# Mutating a minibinder against a dirigent protein

The target was a dirigent protein from Mesangiospermae.

Target sequence: MSTKPFLIIALLTISCFSSPAESKSREPCKEFVLYYHDILFNGTDQANATSAAVTNDSSLAPNTHFGRMIVFDDPVTKDSHLLSEPAARAQGFYFYNKKDVVNAWFAFTLVFNSTQHKGTLNIMGADIIVEKTRDFSVVGGTGDFFMARGICTVTTDVLQGDYYFRLKMDIKLYECY

Starting binder sequence: QGIDWQYAVAMAKVSLTMADDLTKEELLALIAQNRGFVDALRAAGDHDPEKEAEVLSLIAQIEERAQ

Modelled complex:
């Protein structure tokens, strides 16, 4: 004699039926290395500079350049030499975005327009500049890089004063179509 | 100009991450650059003994790799 309805509540576990997760290292479907060159404008050489600060440091945290944004149109080469023919252009910005430490954040498009590649990659992420390597996300692409997803691992390769730096970019794509 | 002790610390740390990949001549140039930041900050009267000591310690670590 039971007047209570029995509810079998197993429904949440059924909706979670998924294949067992397989813990595997993923292999990229495409990997390549490029060199990003930035020549910061300091007020004197408009013909040579490829980037410029477009904001001032915020008075909120001037010691870390907080809020300083740099816009760039930077050559990207297959070898490390600045004057080599560009394989792509990097067009976008970075800004300093931490109050207590010097730390940057990047968002840009790599534009490829050559016989080898035509298309774009969209890349963004935190540039933790005091780390030897740091990862940006490849969040999309067009043309030859249609719907690309991946990781761009960045290393500071050259740092010359406050006017030139070179980043080595190791790009691994995990979605290639 | 446009630099401060926070920037000098960050640049010395970046320099140290590069050190294992550089020739001795390149390391000496990087050391001179970082010492130049220290000199400019001292001349400007921007006094921060803790950060100054940190930058000098990082420079010393870079100098060890040039030996």
């Amino acid at each position: 004699m039971s007047t209570k309805p029995f509810l079998i509540i197993a429904l949440l576990t059924i909706s979670c039926f998924s294949s067992p997760a397989e813990s595997k290292s993923r292999e990229p479907c495409k990997e390549f290395v490029l060199y990003y060159h930035d020549i910061l404008f300091n007020g004197t050489d408009q013909a040579n500079a490829t980037s410029a600060a477009v904001t001032n440091d915020s008075s909120l945290a001037p010691n870390t350049h907080f809020g300083r944004m740099i816009v760039f149109d930077d050559p990207v080469t297959k070898d490390s030499h600045l004057l080599s023919e560009p394989a792509a252009r990097a067009q976008g910005f970075y800004f300093y975005n931490k109050k207590d430490v010097v730390n940057a954040w990047f968002a840009f498009t790599l534009v490829f327009n050559s016989t080898q590649h035509k298309g774009t990659l969209n890349i963004m992420g935190a540039d933790i500049i005091v780390e030897k390597t740091r990862d940006f996300s490849v969040v999309g692409g067009t043309g030859d890089f249609f719907m690309a997803r991946g990781i761009c691992t960045v290393t500071t390769d050259v740092l010359q004063g406050d006017y030139y730096f070179r980043l080595k970019m190791d790009i691994k794509l995990y979605e290639c179509y | 100009q446009g630099i401060d002790w926070q920037y000098a610390v960050a640049m010395a740390k970046v320099s140290l991450t590069m050190a294992d990949d550089l020739t001795k001549e390149e390391l000496l140039a990087l050391i001179a650059q970082n010492r130049g930041f220290v000199d400019a900050l001292r001349a400007a009267g921007d006094h921060d003994p803790e950060k100054e000591a940190e930058v000098l310690s990082l420079i010393a670590q870079i100098e060890e790799r040039a030996q």

All structures described here, and all gains, losses or ties in binding, were computed rather than measured.

Trial 1. Q33E, in the binder's second helix, was predicted to weaken binding, so the starting design remained the incumbent, or best so far. Q33 had rested against target Q160 and G161 and hydrogen-bonded to the G161 backbone. The glutamate variant could not be placed reliably. Glutamate has nearly the shape of glutamine but lacks its amide donor, which may be what this stretch of backbone needed.

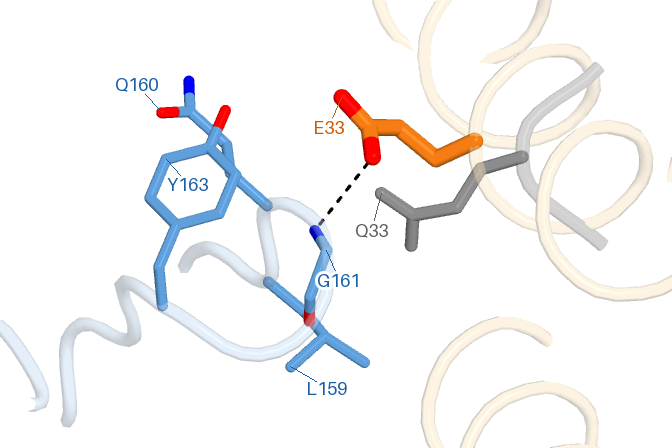
Q33E beside target L159, Q160, G161 and Y163, with the old side chain in gray, the new one in orange and target residues in blue. The close-ups each come from a single predicted structure, whose polar contacts are dashed; only those that persist from model to model count as bonds in the text.

Trial 2. The predicted effect of K13A, in the binder's first helix, was negative. K13 had leaned on V130 in a target loop, while the variant's position on the target was uncertain. Lysine carries a long hydrocarbon stem beneath its charge, and cutting it back to a methyl group probably removed useful nonpolar contact.

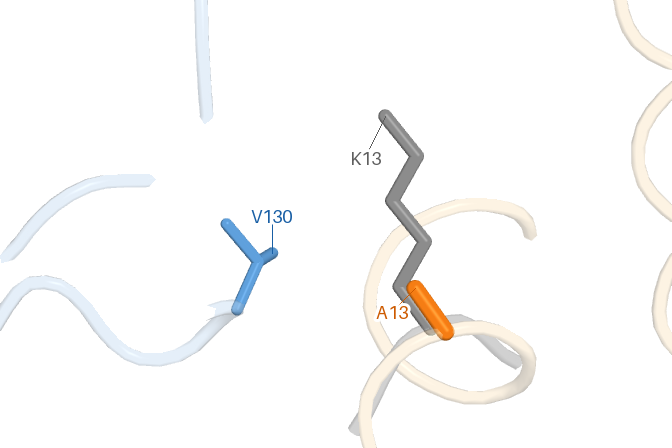
K13A near target V130, with the variant overlaid on the earlier design's pose.

Trial 3. With D21E, at the end of the first helix, the modelled interaction got weaker. D21 had formed a salt bridge with K132 in a target loop, and no dependable arrangement emerged for E21. Since the mutation preserved the charge and added only a methylene group, the placement of that charge seemed to matter.

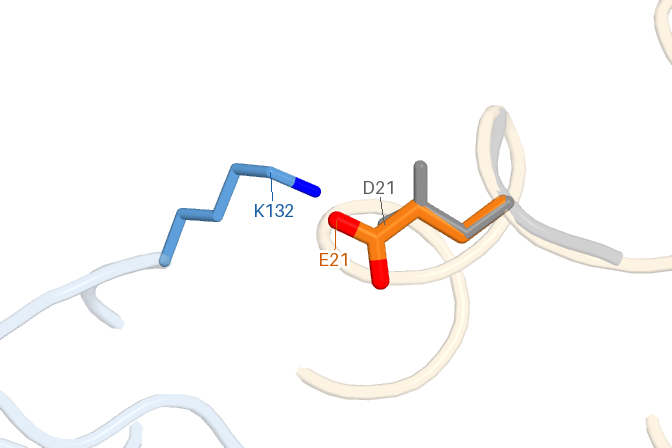
D21E and target K132, with the variant superimposed on the earlier design's pose.

Trial 4. D4S, in the binder's N-terminal loop, was predicted to strengthen binding greatly. Aspartate had simply lain against target N63. Serine kept that contact and added a hydrogen bond to the N63 backbone. A small, neutral hydroxyl can donate a hydrogen bond and is easier to withdraw from water than a carboxylate, which plausibly suited this target loop. The variant became the incumbent.

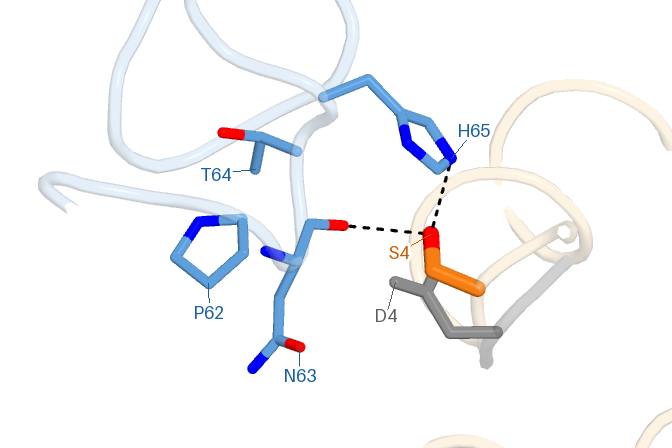
D4S alongside target P62, N63, T64 and H65.

Trial 5. T17A, in the first helix, was predicted to destabilize the complex and was dropped. T17 had both packed against target K132 and hydrogen-bonded to it through the binder's backbone. Alanine retained only the packing. Because alanine has the same backbone atoms, the threonine side chain may have helped indirectly, by holding the partners in position.

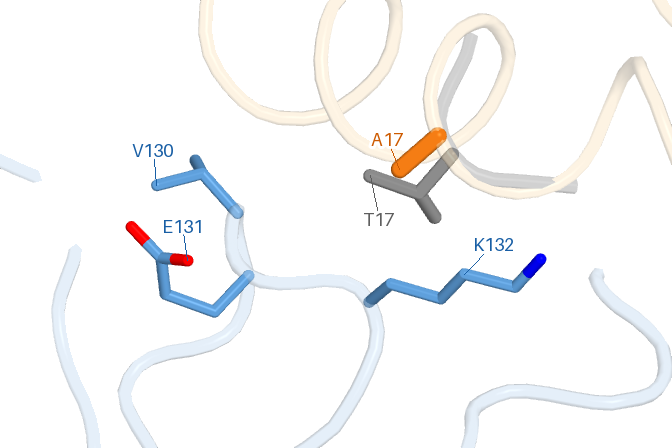
T17A with target V130, E131 and K132.

Trial 6. S15F, also in the first helix, had a strongly negative predicted effect. Serine had only grazed L159 on a target strand, and the phenylalanine variant had no well-defined binding position. An aromatic ring beside a leucine can make good hydrophobic contact, but here there may have been too little room for it.

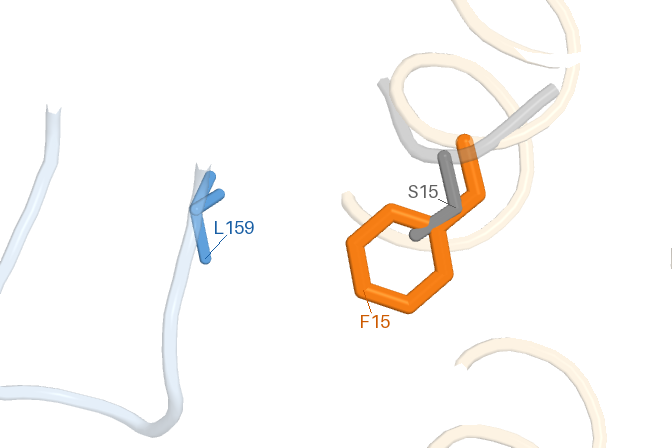
S15F next to target L159.

Trial 7. S15I made the modelled interaction much weaker. Serine's glancing contact with target L159 again gave way to a complex too uncertain to interpret. With both an aromatic and a branched aliphatic residue faring badly, the position appeared to prefer something small or polar, although the contacts alone did not explain so large a loss. S15 stayed.

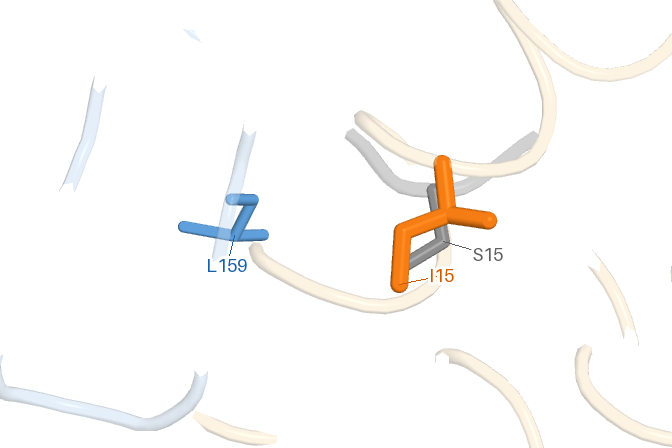
S15I near target L159, with the variant placed on the earlier design's pose.

Trial 8. M18H, in the first helix, was predicted to weaken binding sharply. Methionine had nestled against V158 and L159 on the target strand, whereas the histidine variant could not be positioned with confidence. A flexible, nonpolar chain can mold itself to such a surface, and a rigid, polar ring was probably a poor substitute.

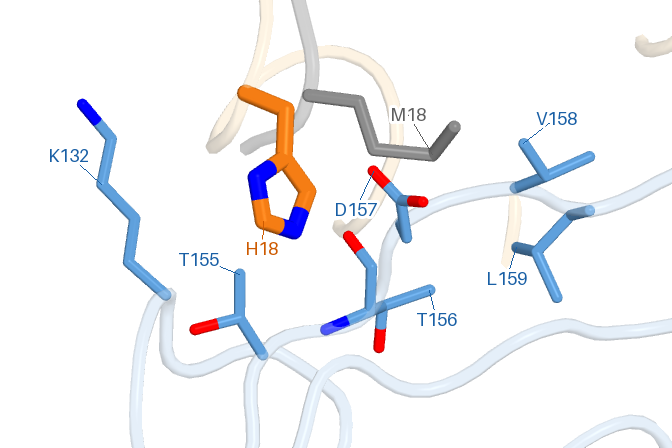
M18H with target K132 and the stretch from T155 to L159.

Trial 9. For D21N, the predicted effect was negative. The salt bridge to target K132 dwindled to a faint contact, and binder T17 lost its backbone hydrogen bond to the same lysine. Asparagine preserved aspartate's size without its charge, while glutamate had preserved the charge at a greater length. Together they suggested that both properties counted, and D21 was retained.

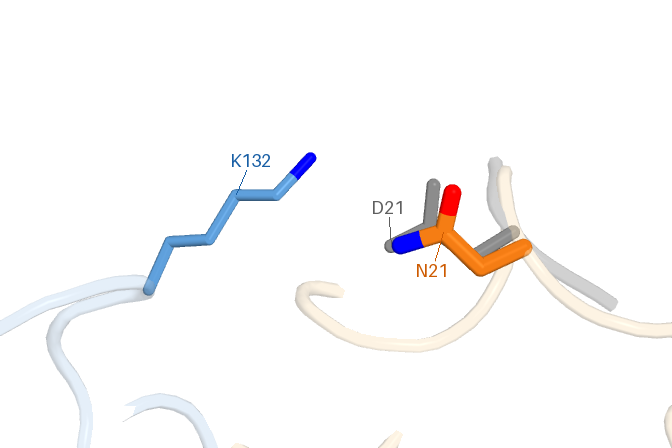
D21N beside target K132.

Trial 10. V14K, in the middle of the first helix, was predicted to destabilize the complex severely. Valine had sat among target I129, T156 and L159, spanning a loop and a strand. No trustworthy placement was found with lysine. Pushing a long, charged side chain into this largely nonpolar patch would be expected to crowd it and to cut the charge off from water.

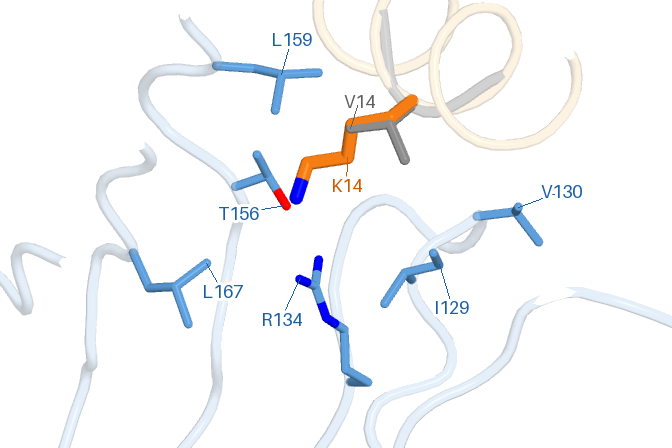
V14K laid over the earlier design's pose, among target residues including I129, T156 and L159.

Trial 11. L22K, in the loop between the binder's first and second helices, was predicted to stabilize the complex. Leucine had made no lasting contact with the target. Lysine formed a salt bridge with target D157 and hydrogen-bonded to that strand residue's backbone. These gains apparently outweighed the loss of packing between binder Y7 and target H65, and between binder Q33 and target G161. The new incumbent carried D4S and L22K.

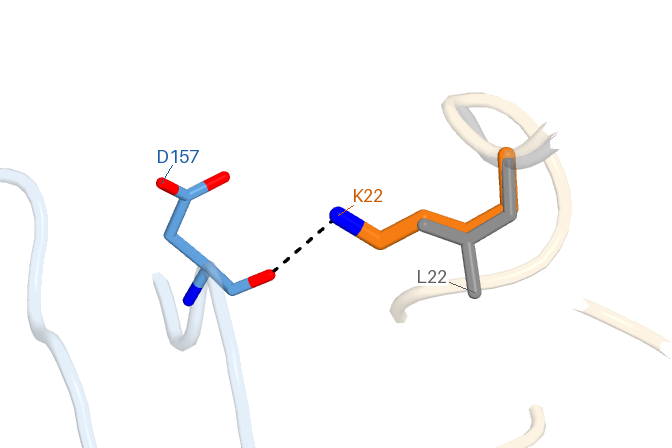
L22K beside target D157.

Trial 12. With A10R, in the first helix, the modelled interaction became far weaker. Alanine's methyl group had fitted against V102 in a target loop, and the arginine variant's binding geometry was unresolved. An alanine in direct contact often marks a close approach between two proteins, so there was probably little space for a large, charged replacement.

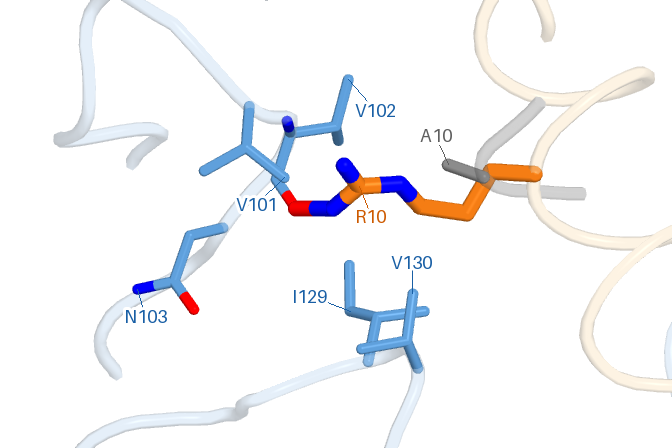
A10R with target V101, V102, N103, I129 and V130.

Trial 13. S4D, which restored the starting residue, was predicted to weaken binding substantially. Serine's packing and backbone hydrogen bond with target N63 were replaced by marginal contacts with target P62, N63 and H65. This mirrored trial 4 and indicated that the preference for serine held with K22 in the binder.

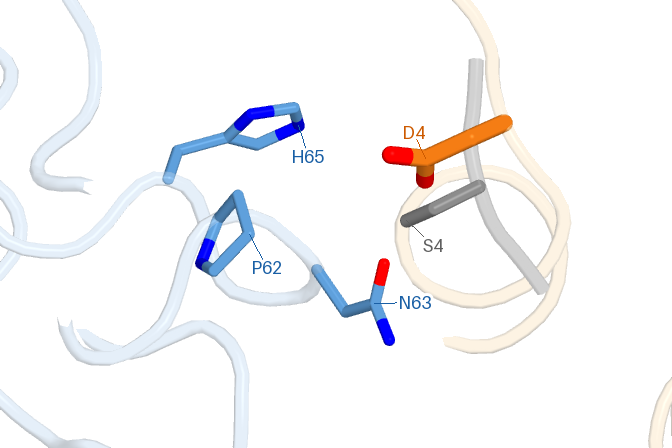
S4D near target P62, N63 and H65.

Trial 14. S4E had a negative predicted effect. Glutamate still lay against target N63 but lacked serine's hydrogen bond to its backbone. Elsewhere, binder Q6 gained a hydrogen bond to the backbone of target D100. That bond and the retained packing may explain why glutamate cost less than aspartate. Neither acid could stand in for the hydroxyl, and the incumbent kept S4.

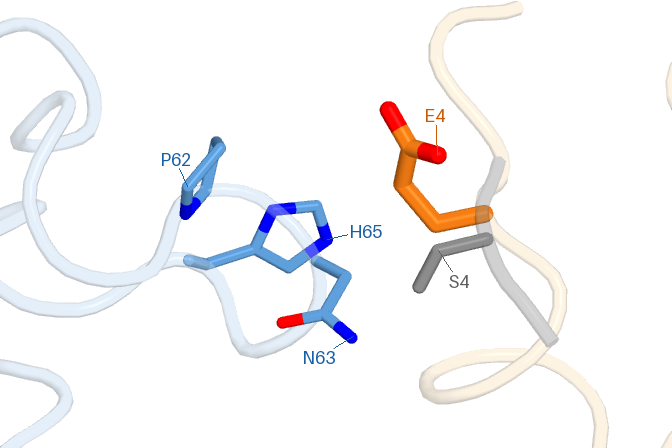
S4E alongside target P62, N63 and H65.

Trial 15. V14M was predicted to destabilize the complex. Methionine met the same target residues as valine, I129, T156 and L159, so the contacts offered no direct explanation. Remaining nonpolar was probably why it fared less badly than lysine, while compact valine may have fitted more neatly and given up less freedom of movement on binding.

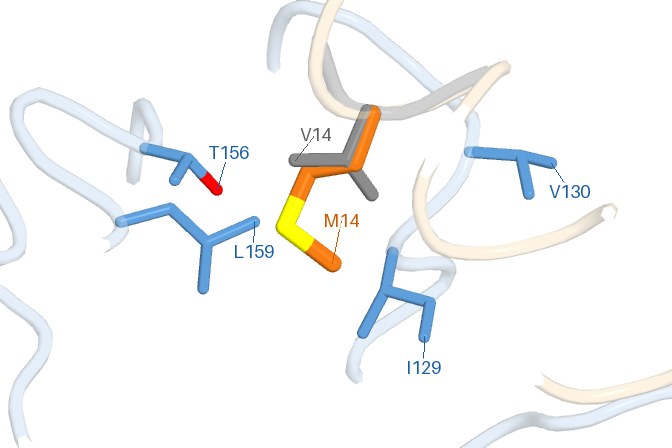
V14M among target I129, V130, T156 and L159.

Trial 16. The modelled interaction got weaker with L30H, in the second helix. Both side chains only brushed target L159, and the contacts that changed lay elsewhere. Binder M18 lost its packing on target L159 and picked up target D157, while binder Y7 regained target H65. Leucine may have helped indirectly, by keeping the methionine against its nonpolar partner. The mutation was not kept.

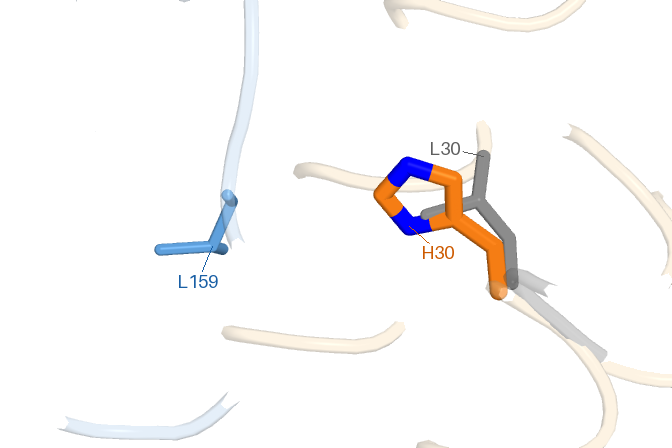
L30H near target L159.

Trial 17. The predicted effect of M18N was strongly negative. Methionine had covered target T156, V158 and L159, but asparagine merely skimmed target K132, T155 and T156. Binder K22 also lost its salt bridge to target D157, and binder T17 its backbone hydrogen bond to target K132. A new hydrogen bond from T17 to the target V130 backbone did not compensate, nor did packing of binder Y7 on target H65. As with histidine, a polar residue seemed unable to replace methionine's hydrophobic reach.

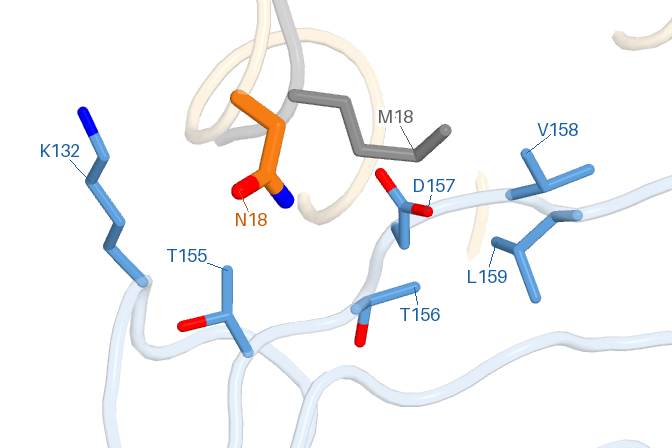
M18N beside target K132 and residues T155 through L159.

Trial 18. A40R, in the second helix, was predicted to strengthen binding. Alanine had no consistent target contact, while the much longer arginine formed a salt bridge with D162 in a target loop. Hydrogen bonds also appeared from the binder's G2 backbone to target R68, from binder S4 to target H65, and from binder Q6 to the target D100 backbone, although binder M18 lost its packing on target T156. The charge pair was the most direct explanation, but the distant changes may have contributed. This variant became the incumbent.

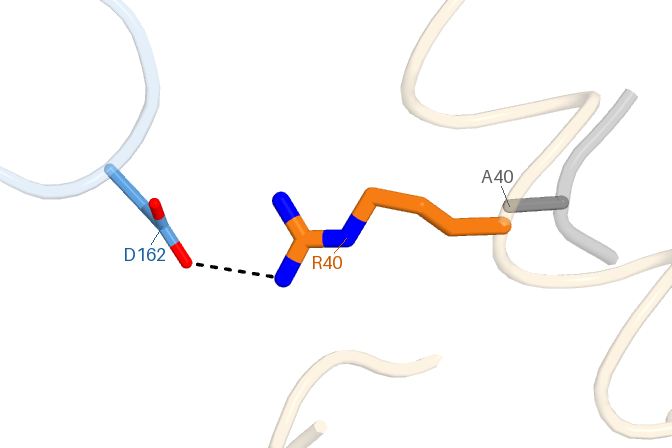
A40R beside target D162.

The best design overall was the one from trial 18, carrying D4S, L22K and A40R. It was predicted to bind far more strongly than the starting design, and its interface was modelled with confidence.

Final binder sequence: QGISWQYAVAMAKVSLTMADDKTKEELLALIAQNRGFVDRLRAAGDHDPEKEAEVLSLIAQIEERAQ

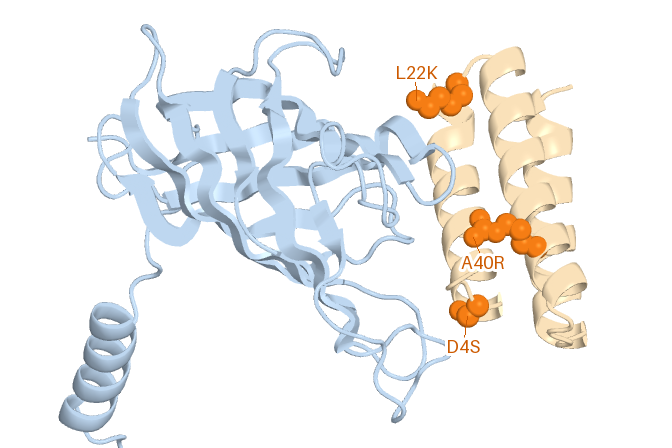
The whole final complex, with the target in pale blue, the binder in pale orange and the side chains introduced by D4S, L22K and A40R as orange spheres.

For a binder to this target, the predictions favored a largely nonpolar center on the first helix. Small A10 met target V102, compact V14 sat among target I129, T156 and L159, and flexible M18 covered target V158 and L159. Binder K13 added a long side chain against target V130. Binder M11 also touched target L159, although it was never varied, and neither were the contacting binder residues G2, Q6, Y7 and F37.

Around that center, the predictions favored well-placed polar groups. On the binder, these were the neutral hydrogen-bond donors S4 and Q33, which engaged the target backbone around N63 and G161, and the charged D21, K22 and R40, which paired with target K132, D157 and D162 respectively. The predictions argued against acids at binder positions 4 and 33, bulky replacements at 10 and 15, longer or charged chains at 14, and polar residues at 18. They also disfavored trimming K13 or T17 to alanine, lengthening or neutralizing D21, and replacing L30 with histidine. Added positive charge was favored where a previously unengaged position could reach a target aspartate, and disfavored in the nonpolar center.